The target is ATP synthase subunit delta from Gammaproteobacteria: MAEKSTVARPYAVAVFQMANASKQLKEWSAVLQTVALIAEDADIQTIISNTSVKKEQLAQVFIDVAGEVMTEQGSNLIKLLAENRRLNVIAEIAEQFETLKAEAEKTVEAEIISAQEVSAAQQSMITEKLKARLGCEVSLKCSVDESLMGGAIIKAGDMVIDGSVIGQLNKLSVELAG

The starting design is a 77-residue minibinder: HFKEKKDKKKKKKKKKKKSKDAKKFFIMLKIKLLMRLLKFIKEQKKKNGGDDDDDEEIEDIIELLQKLLKKAKKELK

Modelled complex:
């Protein structure tokens, strides 16, 4: 028997990705929290699990009770969950969605100061490496400083990585005369 | 001192009222759901023309919903 959190995860991830891409995290949060509040009730859970209650009727009453916060996409999710007999995990979906939302709202601003313009491919690679290292979303801002003579300086929060030619020369203790 | 005590008491009362209002709102939402589901099932029974094989399962659900609705209305008071 699969745990509710395991069953809920693909739905929560899919809804989060859609909501994040369309910048509707707030609207989706309202939908999910409202229907989850109802679904958490033990008596409602009994009704959800009752095989004699038609899936379409269950879906429609959840949609109706959500009222003004309900959206077309939210209605489609409720209908999908009802069809798959997954309405029982809607509270877990909402909880996992809120966790994903909170992590996405944790954004670190990163600045790249480079000697030459940074290509889109380089920006994408740096962004992905910073995301992996910091464990959060990264907002990348690029600027050019030709006085660096080469390389780049990366600043993200408290972290500074100085990979510039000027920075490397300053770190070397080797005398040029030697 | 006296002003700060009065402000704390006012905050406590406001917090308790918010919790009671939220619980009442939830019970009303539950009642709304149960009533709408009951309506749907009764309409479906009427549409099916009273098939005897389906009537017993439908009547059991109607009885369950009525019991849960009565319980929820009692909790609202």
């Amino acid at each position: 028997m699969a745990e509710k959190s395991t069953v809920a995860r693909p739905y929560a991830v899919a809804v989060f990705q859609m909501a994040n891409a369309s910048k509707q995290l707030k609207e989706w949060s309202a939908v999910l929290q409202t229907v989850a509040l109802i679904a958490e009730d033990a008596d409602i859970q009994t009704i959800i699990s009752n095989t004699s209650v038609k899936k379409e009727q269950l879906a429609q009453v959840f949609i109706d009770v959500a009222g003004e916060v309900m959206t077309e996409q939210g209605s489609n999710l409720i209908k999908l969950l009802a069809e798959n007999r997954r309405l029982n995990v809607i509270a877990e979906i909402a909880e996992q969605f809120e966790t994903l939302k909170a992590e996405a709202e944790k954004t670190v601003e990163a600045e790249i100061i480079s000697a030459q313009e940074v290509s889109a491919a380089q920006q994408s690679m740096i962004t992905e490496k910073l995301k992996a290292r910091l464990g959060c979303e990264v907002s990348l801002k690029c600027s050019v400083d030709e006085s660096l003579m080469g390389g780049a300086i990366i600043k993200a929060g408290d972290m500074v990585i100085d990979g510039s030619v000027i920075g490397q020369l300053n770190k070397l203790s080797v005398e040029l005369a030697g | 001192h006296f002003k700060e005590k009065k402000d704390k008491k006012k905050k406590k009362k406001k917090k308790k009222k918010k919790s009671k209002d939220a619980k009442k709102f939830f019970i009303m939402l539950k009642i709304k759901l149960l009533m709408r589901l009951l309506k749907f099932i009764k309409e479906q029974k009427k549409k099916n023309g009273g098939d005897d094989d389906d009537d017993e399962e439908i009547e059991d659900i109607i009885e369950l919903l009525q019991k849960l609705l009565k319980k929820a209305k009692k909790e609202l008071k």

All structures and outcomes here come from computation, and none is a laboratory measurement.

Binder L33, in the first helix, rests against target V61, F62 and V65. What does L33→H do?

Result: Predicted affinity decreases sharply, and the mutant has no reliable pose. Histidine's polar ring probably suits these hydrophobic neighbors poorly.

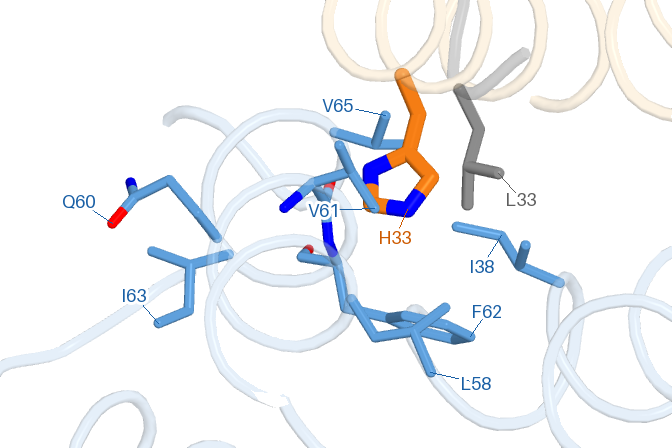
L33→H overlaid on the earlier pose near target V61, F62 and V65, with the old side chain gray, the new one orange and target residues blue. In every panel, a dashed line is a polar contact in that particular model; only those that persist from model to model count as bonds in the text.

Binder L29 touches target I38 and V65, while binder R36 forms a salt bridge with target D64. How do L29→F and R36→H fare together?

Result: The predicted effect is negative, and the binding geometry becomes uncertain. Either extra bulk at 29 or lost charge and reach at 36 could be responsible.

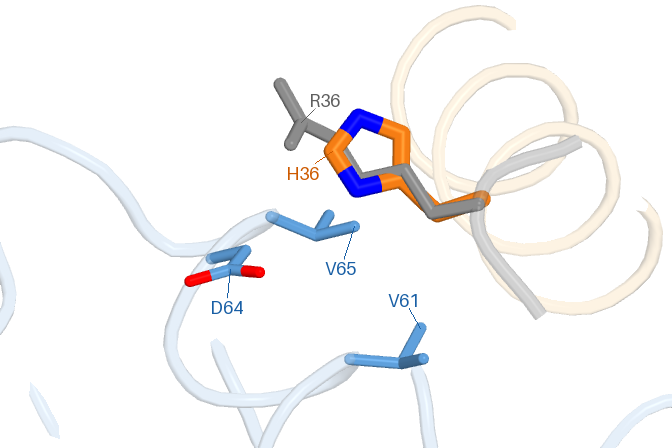
R36→H beside target V61, D64 and V65.

What if binder L33, against target V61, F62 and V65, becomes a flexible amide through L33→Q?

Result: Predicted affinity decreases steeply, with no dependable pose. As with histidine, the likely cost is burying polar atoms without hydrogen-bond partners.

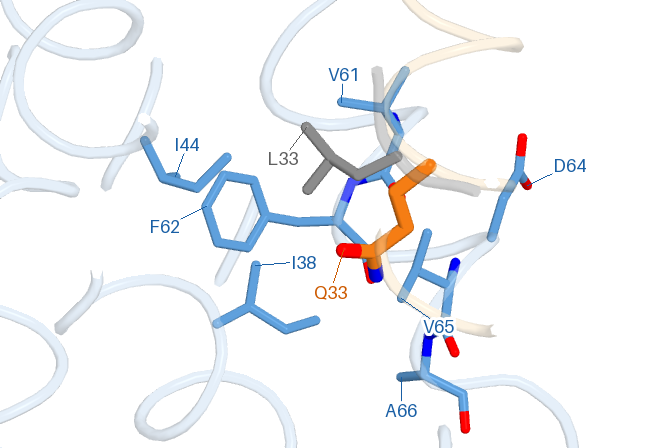
L33→Q overlaid on the earlier pose near target V61, F62 and V65.

Binder K30 makes salt bridges with target D41 and D43. What follows from K30→Y?

Result: The effect on predicted binding is strongly negative, leaving the mutant's placement unclear. Tyrosine has no positive charge to offer the aspartates, which probably explains the loss.

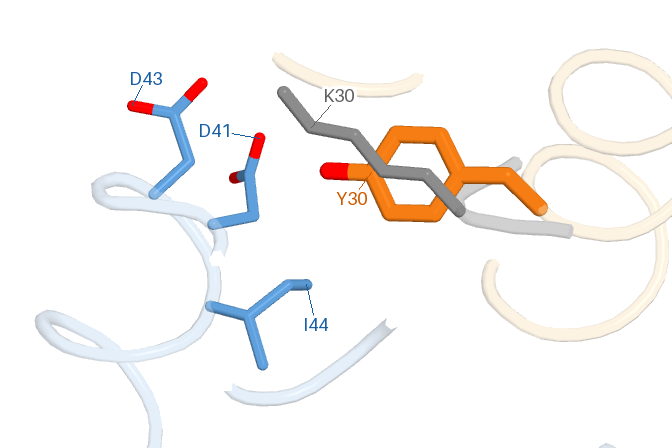
K30→Y overlaid on the earlier pose near target D41, D43 and I44.

From the second helix, binder K71 also pairs with target D43. How does K71→M compare?

Result: Predicted affinity decreases, and no trustworthy pose emerges. Methionine is similarly long but neutral, suggesting that the charge matters.

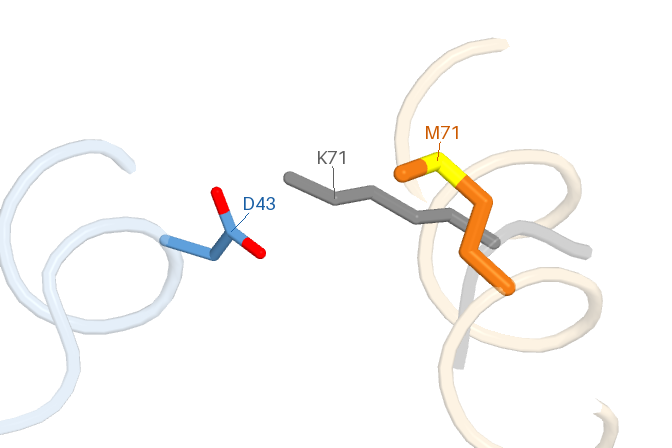
K71→M beside target D43.

Binder Q44 lies against target K54. What happens with Q44→L?

Result: There is a large decrease in predicted affinity, and the complex is poorly defined. A polar amide may be a better neighbor for the charged lysine than leucine is.

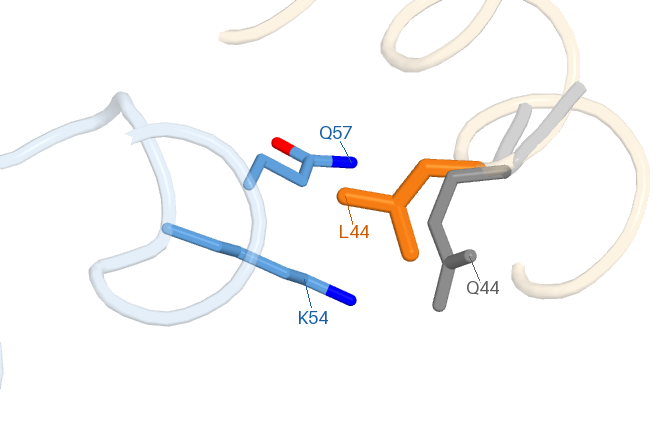
Q44→L overlaid on the earlier pose near target K54 and Q57.

Binder E57, in the second helix, only grazes target S52. What comes of E57→F?

Result: The predicted effect is strongly negative, with no settled pose. So light a contact hardly explains this, though a bulky ring may sit badly beside the polar loop.

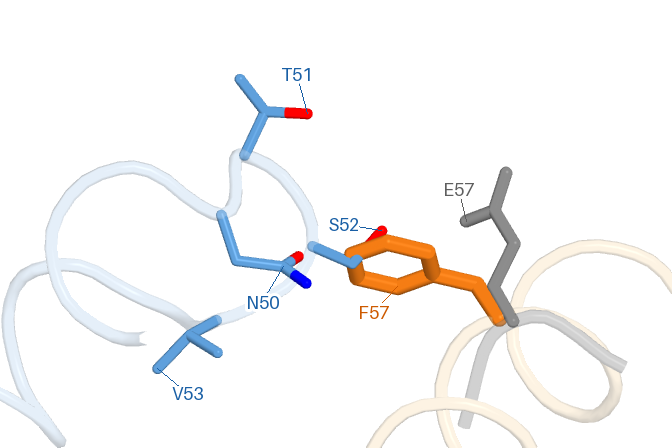
E57→F overlaid on the earlier pose near target N50, T51, S52 and V53.

Binder F40 lies across target Q57, Q60 and V61, and binder Q44 meets target K54. How does the pair F40→L and Q44→M perform?

Result: Predicted affinity decreases greatly, and the mutant cannot be placed with confidence. It gives up both an aromatic ring and a polar amide, so neither substitution can be singled out.

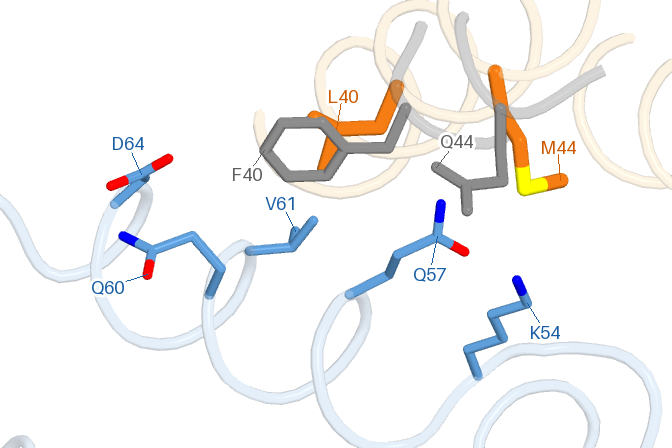
F40→L and Q44→M beside target K54, Q57, Q60 and V61.

Binder R36 forms its salt bridge with target D64. What does R36→K change?

Result: Predicted affinity is essentially unchanged, and the substitution is not kept. Lysine still touches D64 without the salt bridge, while binder F26 gains contact with target I38. A long, positive side chain may be enough here.

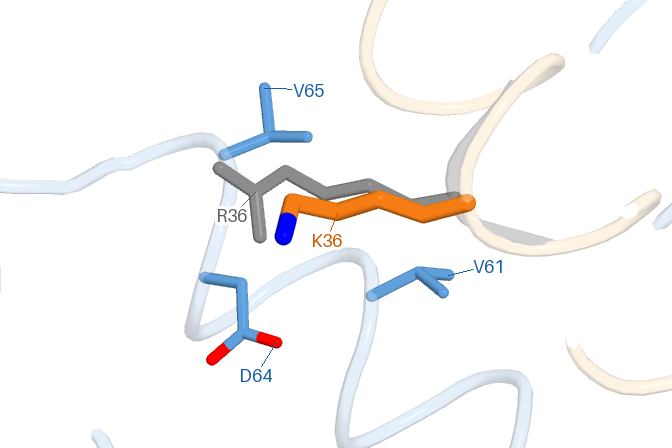
R36→K beside target V61, D64 and V65.

Binder L29 contacts target I38 and V65, and binder K30 pairs with target D41 and D43. What about L29→K with K30→M?

Result: The predicted effect is heavily negative, and the pose is unreliable. Charge moves toward hydrophobic residues and away from acidic ones, and either change could hurt.

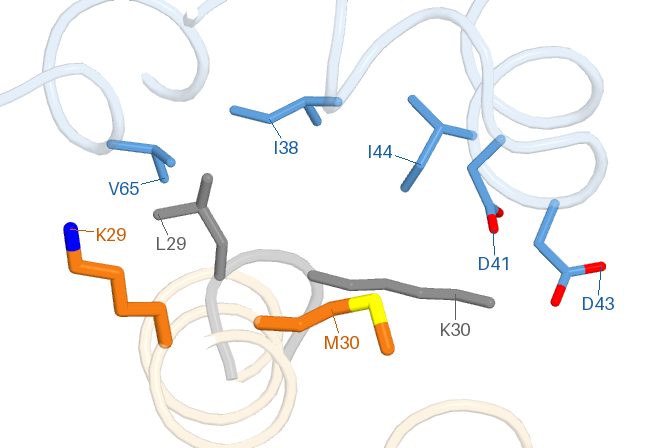
L29→K and K30→M overlaid on the earlier pose near target I38, D41, D43 and V65.

How does K71→Y fare at the binder lysine that pairs with target D43?

Result: Predicted affinity decreases substantially, without a clear pose. Like methionine, tyrosine cannot form the salt bridge, and its rigid bulk may add to the cost.

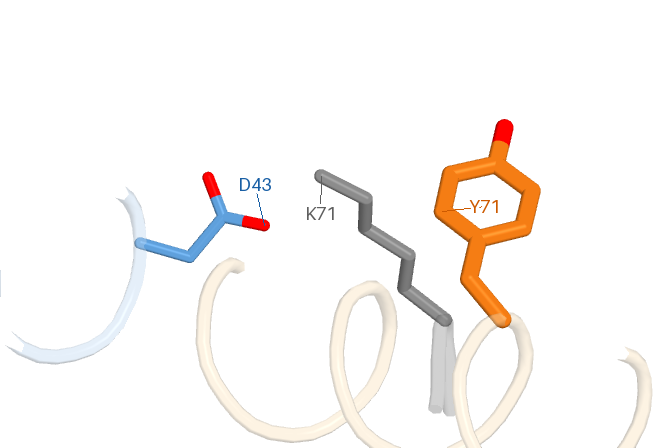
K71→Y beside target D43.

And R36→V, at the binder arginine that reaches target D64?

Result: The predicted effect is negative, with the geometry in doubt. Since lysine is tolerated, valine probably falls short in length or charge, and it also favors helices less.

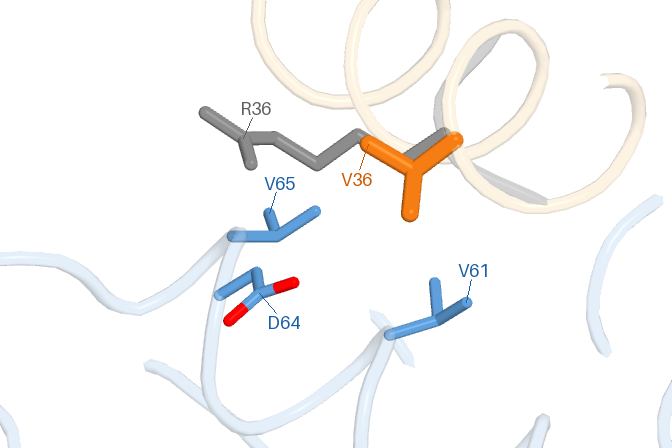
R36→V beside target V61, D64 and V65.

Binder I41, in the first helix, just brushes target Q57. What does I41→Y bring?

Result: Predicted affinity increases greatly, and this mutant becomes the best design so far. Tyrosine settles against target V53 and hydrogen-bonds to the backbone of target K54. Its reach and hydroxyl probably anchor a loop that isoleucine misses. Other contacts shift: binder K30 gains target I44, binder L37 trades target V53 for I47, and binder F40 trades target Q60 and V61 for K54.

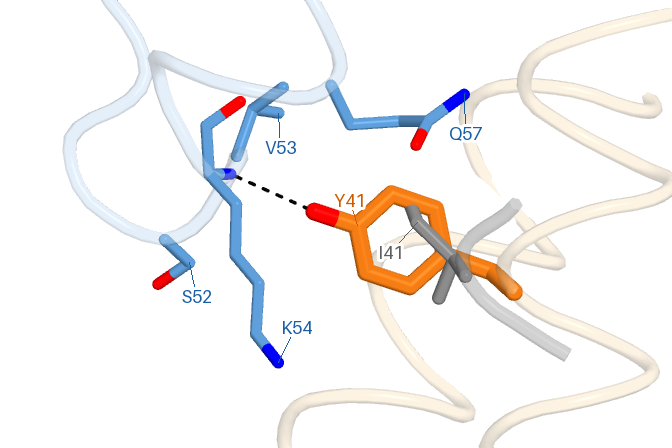
I41→Y beside target S52, V53, K54 and Q57.

With Y41 carried forward, binder F40 touches target K54 and Q57. What does F40→I do?

Result: Predicted affinity decreases. Isoleucine keeps Q57 but loses K54, suggesting that the ring's reach is useful. Binder Y41 gains a hydrogen bond to target Q57, while binder L37 loses touch with that residue.

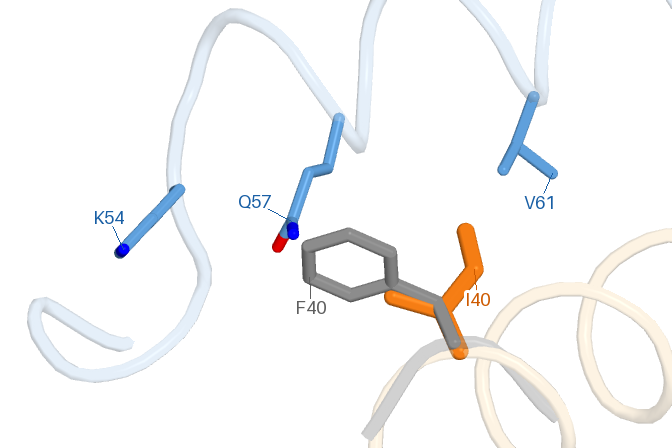
F40→I beside target K54, Q57 and V61.

Binder L68, in the second helix, leans on target D43 and I47. How does L68→D turn out?

Result: The predicted effect is severely negative, and no credible pose is found. Aspartate likely repels D43 while offering I47 little hydrophobic surface.

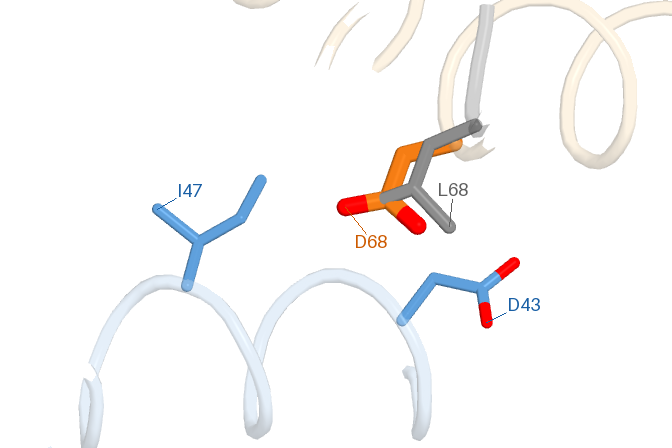
L68→D overlaid on the earlier pose near target D43 and I47.

Binder L33 still sits against target V61, F62 and V65. What happens with L33→F?

Result: The predicted effect is positive, and F33 joins Y41 in the best design so far. The ring keeps leucine's partners and adds target I38, I44 and L58, apparently filling the hydrophobic pocket more completely. This comes despite lost packing between binder K30, R36 and L37 and target I44, D64 and I47, respectively.

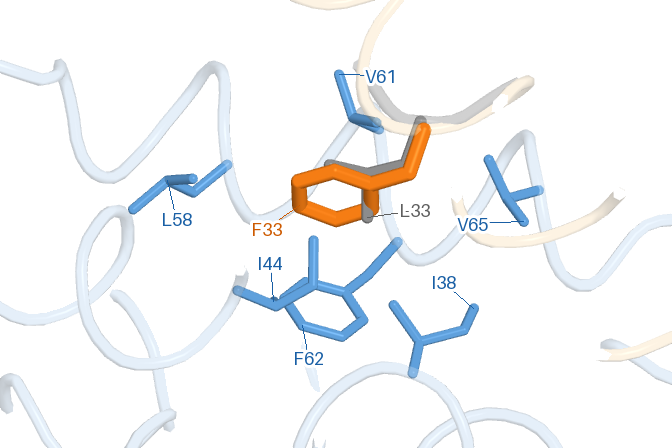
L33→F among target I38, I44, L58, V61, F62 and V65.

Binder F33 occupies that pocket, while binder L64 has only glancing contact with target N50. What follows from F33→E with L64→V?

Result: Predicted affinity decreases drastically, and the pose becomes uncertain. Burying glutamate is the likelier cause, given the histidine and glutamine mutants, but the valine is not tested alone.

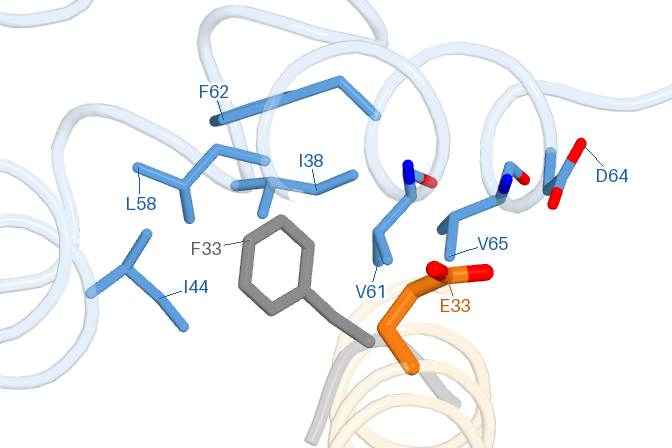
F33→E overlaid on the earlier pose near target I38, I44, L58, V61, F62 and V65.

Binder H1, at the chain's tip, makes no lasting target contact, and binder F26 touches target L37 and D41. How do H1→Q and F26→K fare?

Result: Predicted affinity increases, and both substitutions are kept. Q1 also has no lasting contact, whereas K26 retains target L37 and exchanges D41 for a salt bridge with target E40. Binder F25 and L29 gain target L37, and binder K30 regains target I44. The new charge pair is a plausible reason, although the two substitutions are never separated.

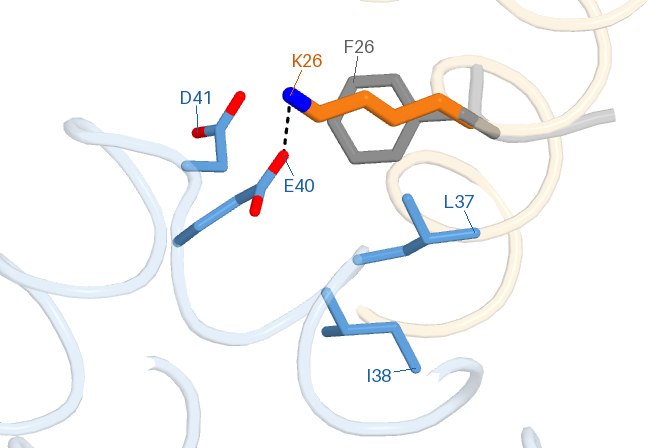
F26→K beside target L37, I38, E40 and D41.

The best design overall carries H1→Q, F26→K, L33→F and I41→Y, with a confidently modelled interface and much higher predicted affinity than the start. Its sequence is: QFKEKKDKKKKKKKKKKKSKDAKKFKIMLKIKFLMRLLKFYKEQKKKNGGDDDDDEEIEDIIELLQKLLKKAKKELK

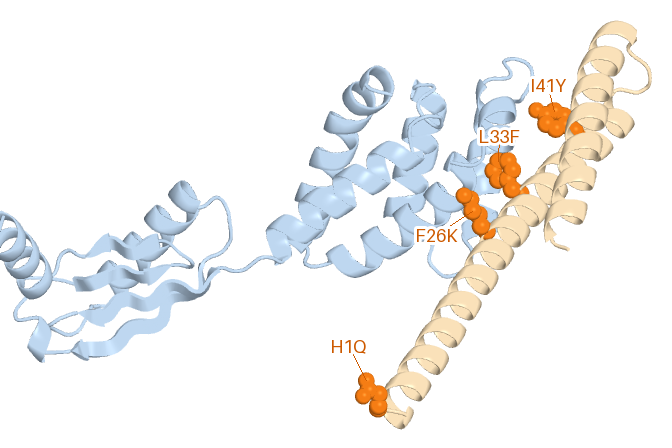
The final complex, with the target pale blue, the binder pale orange and side chains that differ from the start as orange spheres.

For this target, the predictions favor a hydrophobic center with well-placed aromatic rings. Binder position 33 does best with phenylalanine, in the pocket lined by target I38, I44, L58, V61, F62 and V65. Tyrosine at 41 reaches target V53 and the K54 backbone, and phenylalanine beats isoleucine at 40. Binder L29 and L68 extend the hydrophobic contact, as do L37, I61 and L65, which are never varied.

Around that center, the predictions favor positive binder side chains facing target acids: lysine at 30 for D41 and D43, lysine at 71 for D43, arginine or lysine at 36 for D64, and probably lysine at 26 for E40. They argue against polar residues at 33, aspartate at 68, neutral replacements at 30, 36 or 71, and hydrophobic replacements for binder Q44 or E57.